The target is a bacterial histidine kinase/HSP90-like ATPase domain-containing protein.

Target sequence: MREQYAHFEATLENLEPIATFISTFFLQDSALSDEKINNFEVSVDEHISNLVEHALKDATDSMLTITCRDDSTKAQVIIADKTAGFDPRNYTVPDLNGKAIYEIPPGGFGNYFICELMDDVEYTHHPFVNNELILTVYKDQT

Starting minibinder: MSEEERRSLNRQFAAEARRKLREMVEAGSSREEFEELKDEVAAAGEKGIKPESVELVQDLIDKILEAQ

Predicted structure:
């Protein structure tokens, strides 16, 4: 398993540096297609945008830890924050049936992108201590 | 266009689409306005946006329209 992490302030200006950190890691010997790398970048962009828009206003610590992992079976990106948190799994697209659009909580459309692009999404909620979003893409088996 | 520029365009496209759709839902936009956006999104491929990203946004618009 290969792993790297970096710290970034949660700002919209940092979205591009974060995306570059992710692409630089996975372009180095991960066997991921450009499409899968792009899917990580889009998903991370959406989650960080949700944190900036909805979770950081009252946080005393706006730093993020971005961890990239790569092994023979899967690739992962983990986003850790110390905000109120934002769980994207609550808005999985299959669960939109019958819901009125105006009742979708903040970030609902961003969650659609994350859940459609990732093979697995895990979230651990410890508000103001450590929230973690784990994004997983599985690799093809031989 | 470089691969990095293309990835940046796809990120911007997804972010703009998300923001626009939220604004339209909150404003009570009409079915016709969503259909016009769907047509605009279909043209994004001419600017280097990946077809998969275009399809994802169009699928989301369709789900919004089904919910109305």
């Amino acid at each position: 398993m290969r792993e790297q992490y970096a710290h970034f302030e949660a700002t919209l200006e940092n979205l591009e540096p974060i995306a570059t950190f992710i692409s630089t890691f996975f372009l180095q010997d991960s066997a991921l297609s450009d499409e899968k790398i792009n899917n990580f970048e889009v998903s991370v962009d959406e989650h960080i945008s949700n944190l900036v828009e909805h979770a950081l206003k009252d946080a005393t610590d706006s730093m993020l830890t971005i961890t990239c992992r790569d092994d023979s079976t899967k690739a992962q990106v983990i986003i850790a924050d110390k905000t109120a948190g934002f769980d994207p799994r609550n808005y999985t697209v299959p669960d939109l049936n019958g819901k009125a659009i105006y009742e979708i909580p903040p970030g609902g459309f961003g969650n659609y992108f994350i859940c459609e692009l990732m093979d697995d999404v895990e979230y651990t909620h410890h508000p103001f201590v450590n929230n973690e979003l784990i994004l997983t893409v599985y690799k093809d088996q031989t | 266009m470089s691969e990095e520029e293309r990835r940046s365009l796809n990120r911007q496209f997804a972010a703009e689409a998300r923001r626009k759709l939220r604004e339209m839902v909150e404003a009570g936009s009409s079915r016709e306005e969503f259909e016009e956006l769907k047509d605009e999104v279909a043209a994004a491929g001419e600017k280097g946006i990946k077809p998969e990203s275009v399809e994802l946004v169009q699928d989301l618009i369709d789900k919004i329209l089904e919910a109305q």

Every structure and effect described here comes from computation, and none was measured by experiment.

## Design 1: E3K

In the binder's first helix, E3 lies near the target's D34, which is also negative. Is E3K worth pursuing for binding?

Result: Not for binding, which is predicted to be about unchanged. The lysine cannot be placed with confidence. Reversing the charge should remove a repulsion, so that repulsion probably costs little.

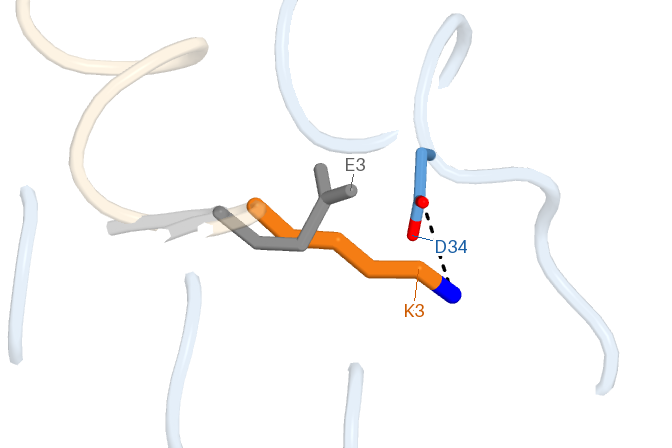
E3K is shown near D34, with the old side chain gray, the new one orange and target residues blue. Throughout, dashed lines are the polar contacts of just the one model drawn; the description keeps to bonds found in a majority of the models.

## Design 2: R7Y/R11D/R22Q

Along helix 1, R7 grazes the target's S23, L27, D34, N38 and E41. R11 rests against target A19 and forms a salt bridge with E41, while R22 leans on target P106. Could R7Y/R11D/R22Q give the binder a tighter hold?

Result: No, the predicted hold is looser, and the pose is uncertain. Placing aspartate beside the acidic E41 is a plausible cause, though the edits cannot be separated here.

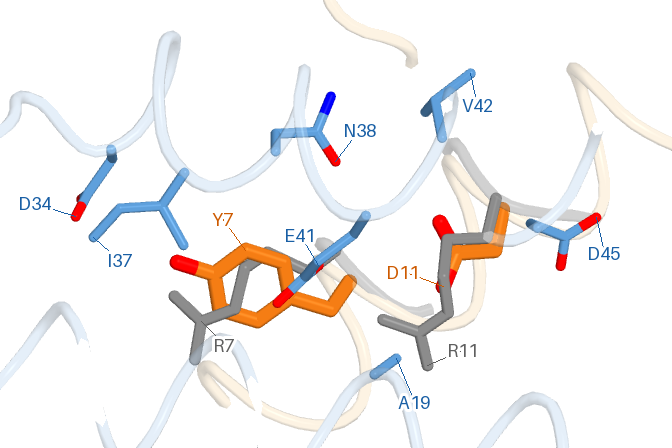
R7Y and R11D are overlaid on the earlier pose near target A19, D34, N38 and E41.

## Design 3: R7Y/L21I/R22L/L56V

R7 again gives up its light contacts, and R22 its place against target P106. L21 brushes target F109, and L56, in helix 3, nestles against target F113 and L117. How does R7Y/L21I/R22L/L56V rate as a change to binding?

Result: Most likely harmful, according to the prediction. No reliable pose emerges. Valine may be too short at 56, or the acidic surface may favor arginine at 7, but neither edit is tested alone.

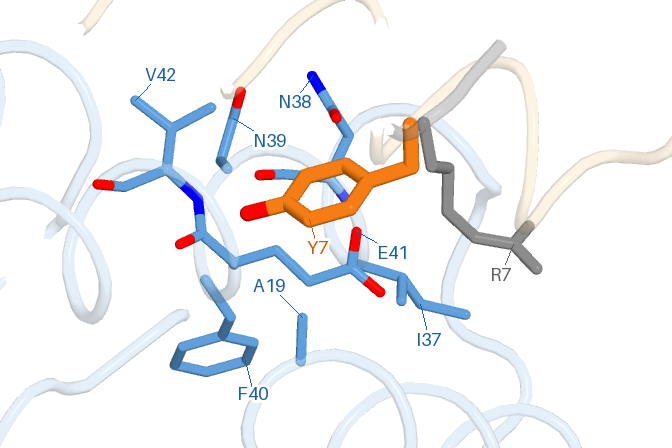
R7Y is overlaid on the earlier pose near target A19, I37, N38 and E41.

## Design 4: R11K

This edit keeps the positive charge with which R11 pairs with target E41, beside A19. Is R11K worth pursuing for binding?

Result: No, it is predicted to bind worse, and its placement is unclear. Charge alone seems insufficient. Arginine reaches farther than lysine, and its flat guanidinium group can donate hydrogen bonds in more directions, which may matter here.

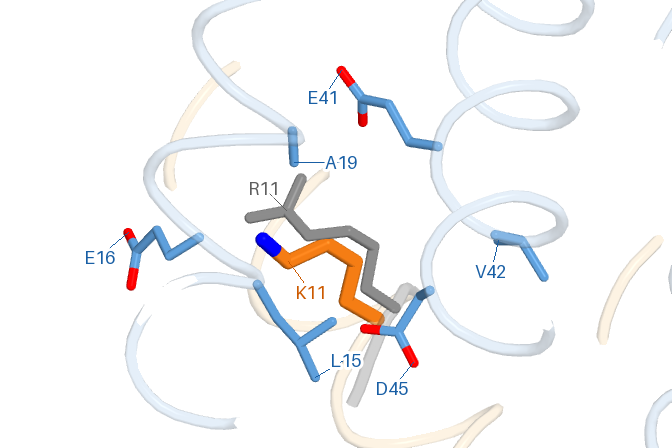
R11K is overlaid on the earlier pose among target E16, A19, E41 and D45.

## Design 5: V25I

V25, in helix 1, sits against the target's hydrophobic I101 and F109. Could the extra carbon of V25I tighten the hold?

Result: No, the modelled hold stays similar. Isoleucine keeps F109 and meets target P94 and L96 in place of I101. It appears to trade one nonpolar contact for another without net gain.

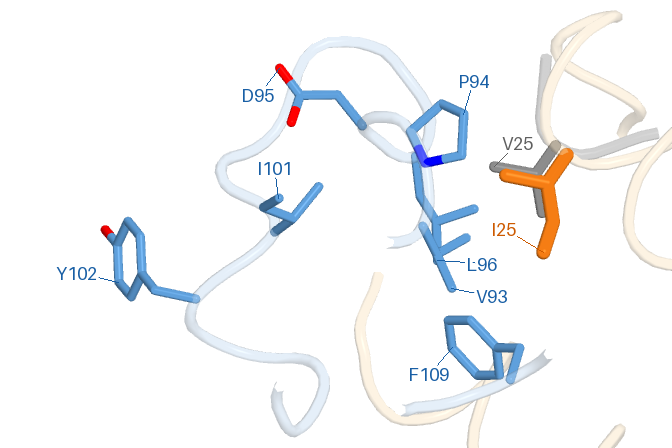
V25I is shown with target P94, L96, I101 and F109.

## Design 6: N10Q

N10, in helix 1, only skims target N38. How does lengthening its amide side chain with N10Q rate?

Result: Most likely neutral for predicted binding. The glutamine's position is uncertain, and such a marginal contact probably contributes little with either residue.

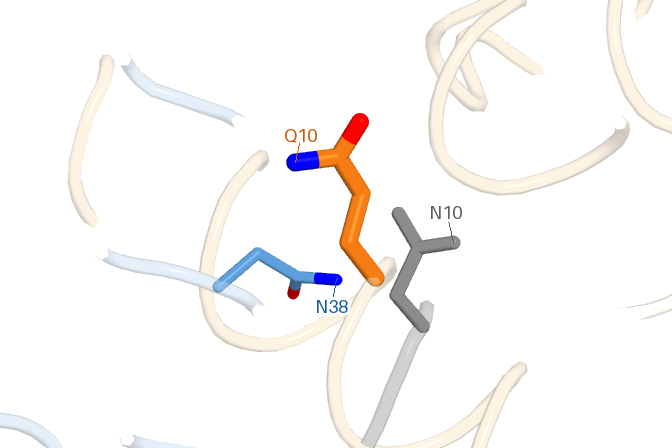
N10Q is shown beside target N38.

## Design 7: L56D

L56 lies against F113 and L117 on a helix of the target. Is L56D worth pursuing for binding?

Result: No, computed binding is worse, with no dependable pose. Aspartate would replace a greasy side chain with a short, charged one that is costly to strip of water. The nearby target E116 may repel it as well.

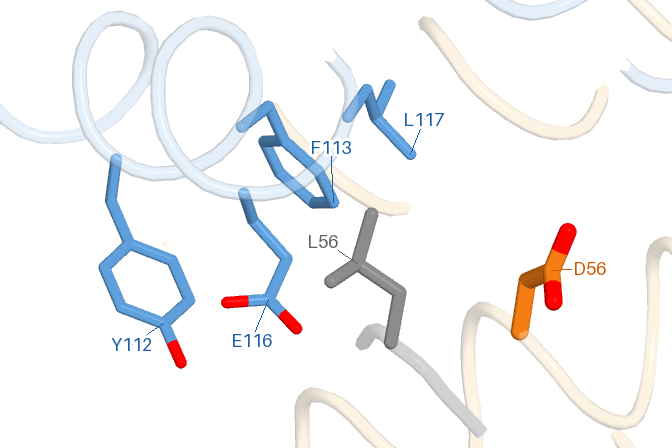
L56D is shown with target Y112, F113, E116 and L117.

## Design 8: I64V

I64, in helix 3, contacts target I101 and F109. Could trimming it with I64V give a tighter hold?

Result: No, the hold is expected to stay similar. Valine reaches both partners, so the missing carbon seems dispensable.

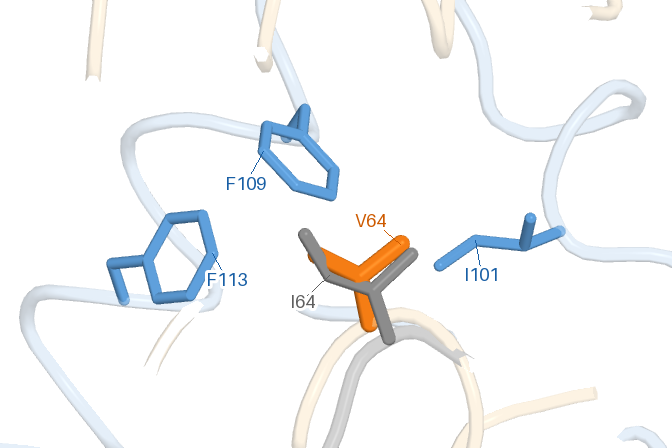
I64V is shown with target I101, F109 and F113, the old binder overlaid on the new pose.

## Design 9: R11A/E52R/L60H

R11 pairs with target E41. In helix 3, E52 lightly touches target E35, and L60 sits among the target's aromatic F109, Y112 and F113. How does R11A/E52R/L60H rate?

Result: Probably harmful to computed binding, and the pose is not trustworthy. Alanine cannot form a salt bridge, and histidine brings polarity to a hydrophobic patch. Either could explain the loss, and any effect of E52R is hidden.

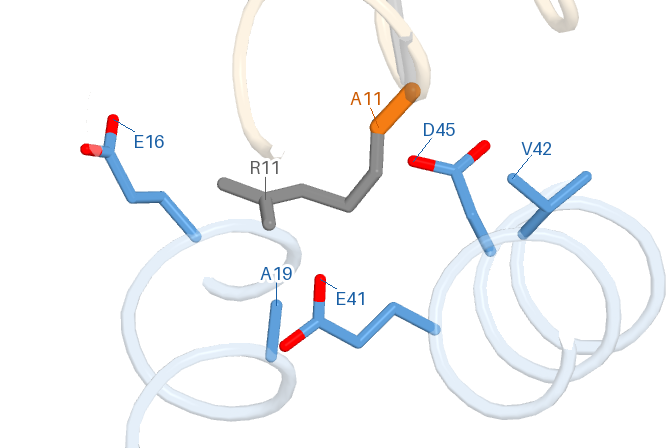
R11A is overlaid on the earlier pose near target A19, E41 and D45.

## Design 10: E52D/L56E/E66R

These edits all fall in helix 3, where E52 grazes target E35, L56 covers target F113 and L117, and E66 has no consistent partner. Is E52D/L56E/E66R worth pursuing?

Result: No, the prediction is for weaker binding, without a clear pose. L56E is the main suspect, since an acid at this position was already unfavorable on its own.

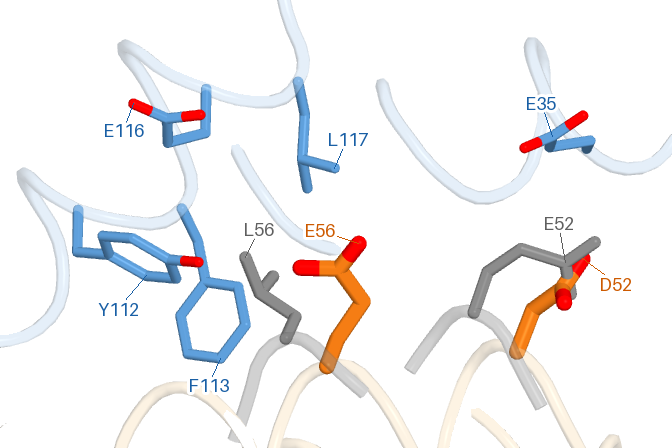
L56E and E52D are shown with target E35, F113, E116 and L117.

## Design 11: R22Q

R22 leans on P106, in a loop of the target. Could R22Q alone give the binder a tighter hold?

Result: Yes, the predicted hold is tighter, and this replaces the starting sequence as the best design so far. Q22 settles against target F109. Elsewhere, binder R7 gains contact with target N38, R11 with V42, and A14 with F113. The smaller, neutral side chain may let helix 1 seat more closely. Design 2 also carried R22Q, so its loss probably came from R7Y, R11D or both.

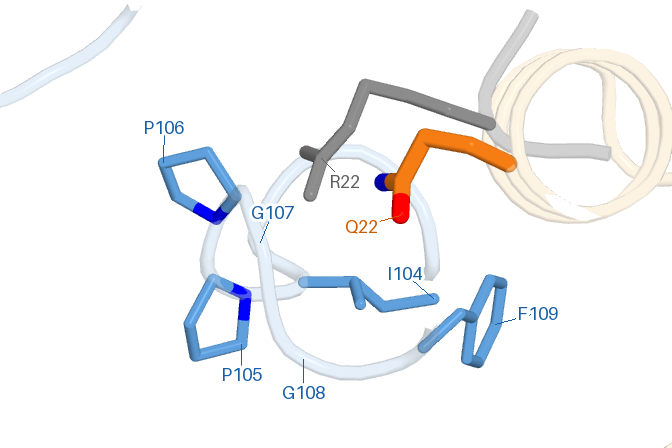
R22Q is shown with target I104, P106 and F109.

## Design 12: E4K/A14R/V54I/D59K

With R22Q in place, A14 touches target F113 and D59 brushes target Y112, while E4 and V54 have no lasting target contact. How does E4K/A14R/V54I/D59K rate?

Result: Most likely beneficial for predicted binding, and all these edits pass into the best design so far. R14 lies against target V42 and F113 and forms salt bridges with D45 and E46. K59 pairs with target E116, K4 touches target E16, and I54 stays off the interface.

The pose shifts too. Binder R7 leaves target D34 and I37 for a salt bridge with E16 and contact with A19, R11 reaches target L15, and E3 moves away from D34. Better charge matching with an acidic surface is the likely reason for the gain, though no single edit can be credited.

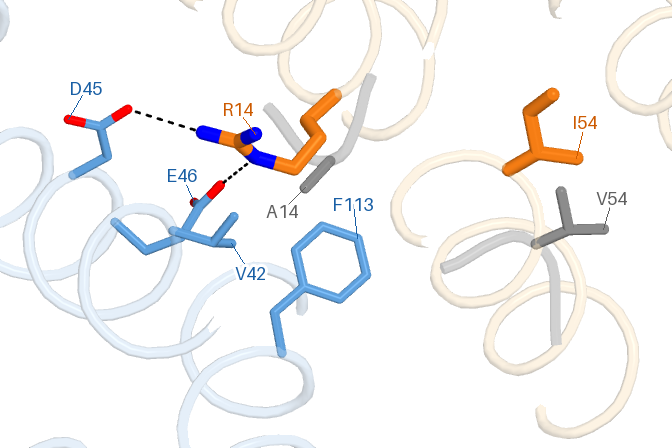
A14R and V54I are shown with target V42, D45, E46 and F113.

## Design 13: R14Y/R18M/E52S/Q68F

R14 pairs with target D45 and E46, and R18 pairs with E46 while lying across F109 and F113. E52 skims target E35 and N38, and the terminal Q68 has no regular partner. Is R14Y/R18M/E52S/Q68F worth pursuing?

Result: No, modelled binding is worse. Y14 and M18 preserve the nonpolar contacts but lose the salt bridges. S52 hydrogen-bonds to target E35, and F68 finds no partner. The pose shifts, returning binder R7 from target E16 to D34. Hydrophobic packing apparently cannot replace the charge pairs, although the edits are not tested separately.

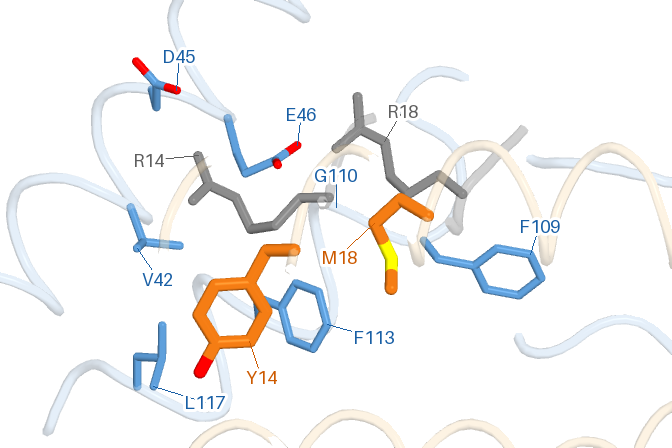
R14Y and R18M are shown with target V42, D45, E46, F109 and F113.

## Design 14: D39A

D39 sits in the binder's second helix, with no persistent target contact. Could D39A tighten the hold?

Result: No, the computed hold stays similar. The alanine is also away from the target, which probably explains the indifference. Binder V25 picks up target P94, and K63 picks up V93, without evident benefit.

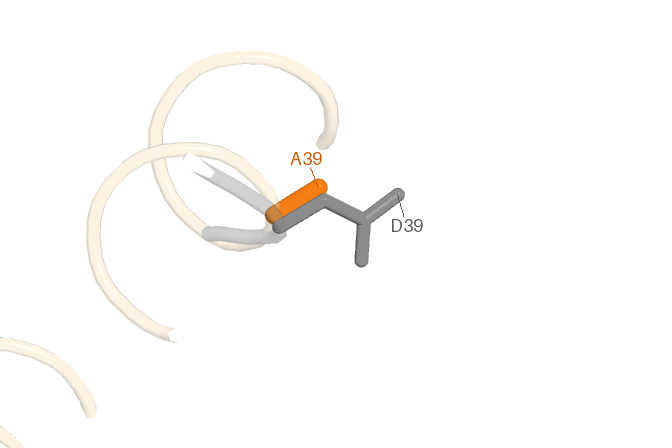
D39A is shown with no target residue close enough to draw.

## Design 15: K4E/L37Y/Q68L

K4 touches target E16, whereas L37 in helix 2 and Q68 make no stable target contact. How does K4E/L37Y/Q68L rate?

Result: Probably neutral for predicted binding. E4 still touches E16 despite their like charges, Y37 and L68 stay clear of the target, and binder K63 again reaches target V93. Charge at position 4 seems to matter little, perhaps because water screens it near the end of the helix.

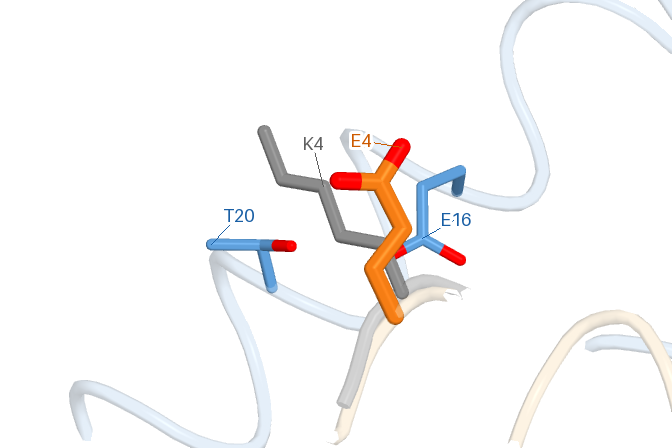
K4E is shown with target E16 and T20.

## Design 16: E26R

E26, in helix 1, has no steady partner on the target. Is E26R worth pursuing for binding?

Result: No, it is expected to bind worse. The arginine only grazes target Y102, which does not explain the loss. Added positive charge evidently does not help everywhere.

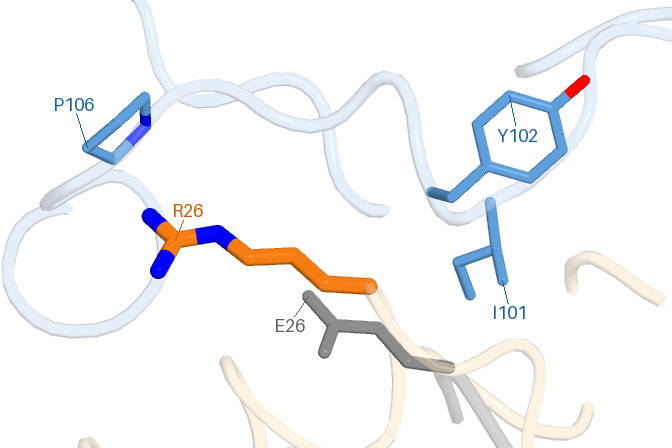
E26R is shown with target I101, Y102 and P106.

## Design 17: K4V/R18K/E26S

K4 rests on target E16, R18 pairs with target E46 while covering F109 and F113, and E26 remains without a partner. Could K4V/R18K/E26S give a tighter hold?

Result: Yes, the predicted hold is tighter, and these edits are kept. V4 still touches E16, and K18 preserves both the salt bridge and the aromatic contacts. S26 brushes target I101, and binder K63 reaches target V93, as it did in neutral designs. These modest changes do not reveal which edit is responsible.

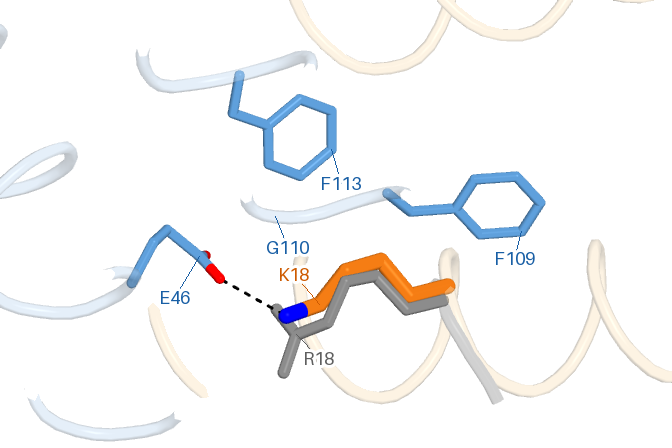
R18K is shown with target E46, F109, G110 and F113.

## What the target wants

Design 17 is the best overall, with a confidently modelled interface and far better predicted binding than the start. Relative to that start, it carries E4V/A14R/R18K/R22Q/E26S/V54I/D59K.

Final sequence: MSEVERRSLNRQFRAEAKRKLQEMVSAGSSREEFEELKDEVAAAGEKGIKPESIELVQKLIDKILEAQ

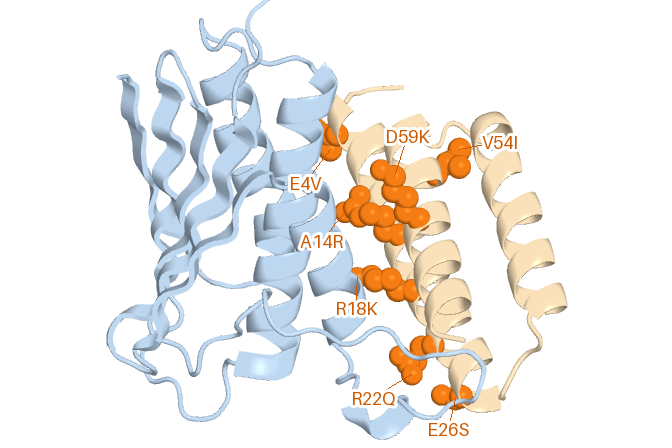
The final complex shows the target in pale blue, the binder in pale orange and the changed side chains as orange spheres.

The predictions favor long, positive side chains along helix 1, facing the target's acids. In the final model, binder R7 pairs with target E16 and E41, R11 with E16 and D45, R14 with D45 and E46, and K18 with E46. Lysine serves at 18, whereas every design replacing R11 fared worse, even with lysine. From helix 3, K59 pairs with target E116.

They also favor nonpolar cover for the target's hydrophobic patch. Binder L56 meets target F113 and L117, and L60 meets F109, Y112 and F113. L21 and I64 lie against F109, and V25 against I101. Isoleucine and valine are both tolerated at 25 and 64, and glutamine is preferred to arginine at 22.

The predictions argue against an acid at 56, arginine at 26 and, less certainly, uncharged replacements at 14 and 18 together. Edits at 3, 10 and 39, at or beyond the edge of the interface, make little computed difference.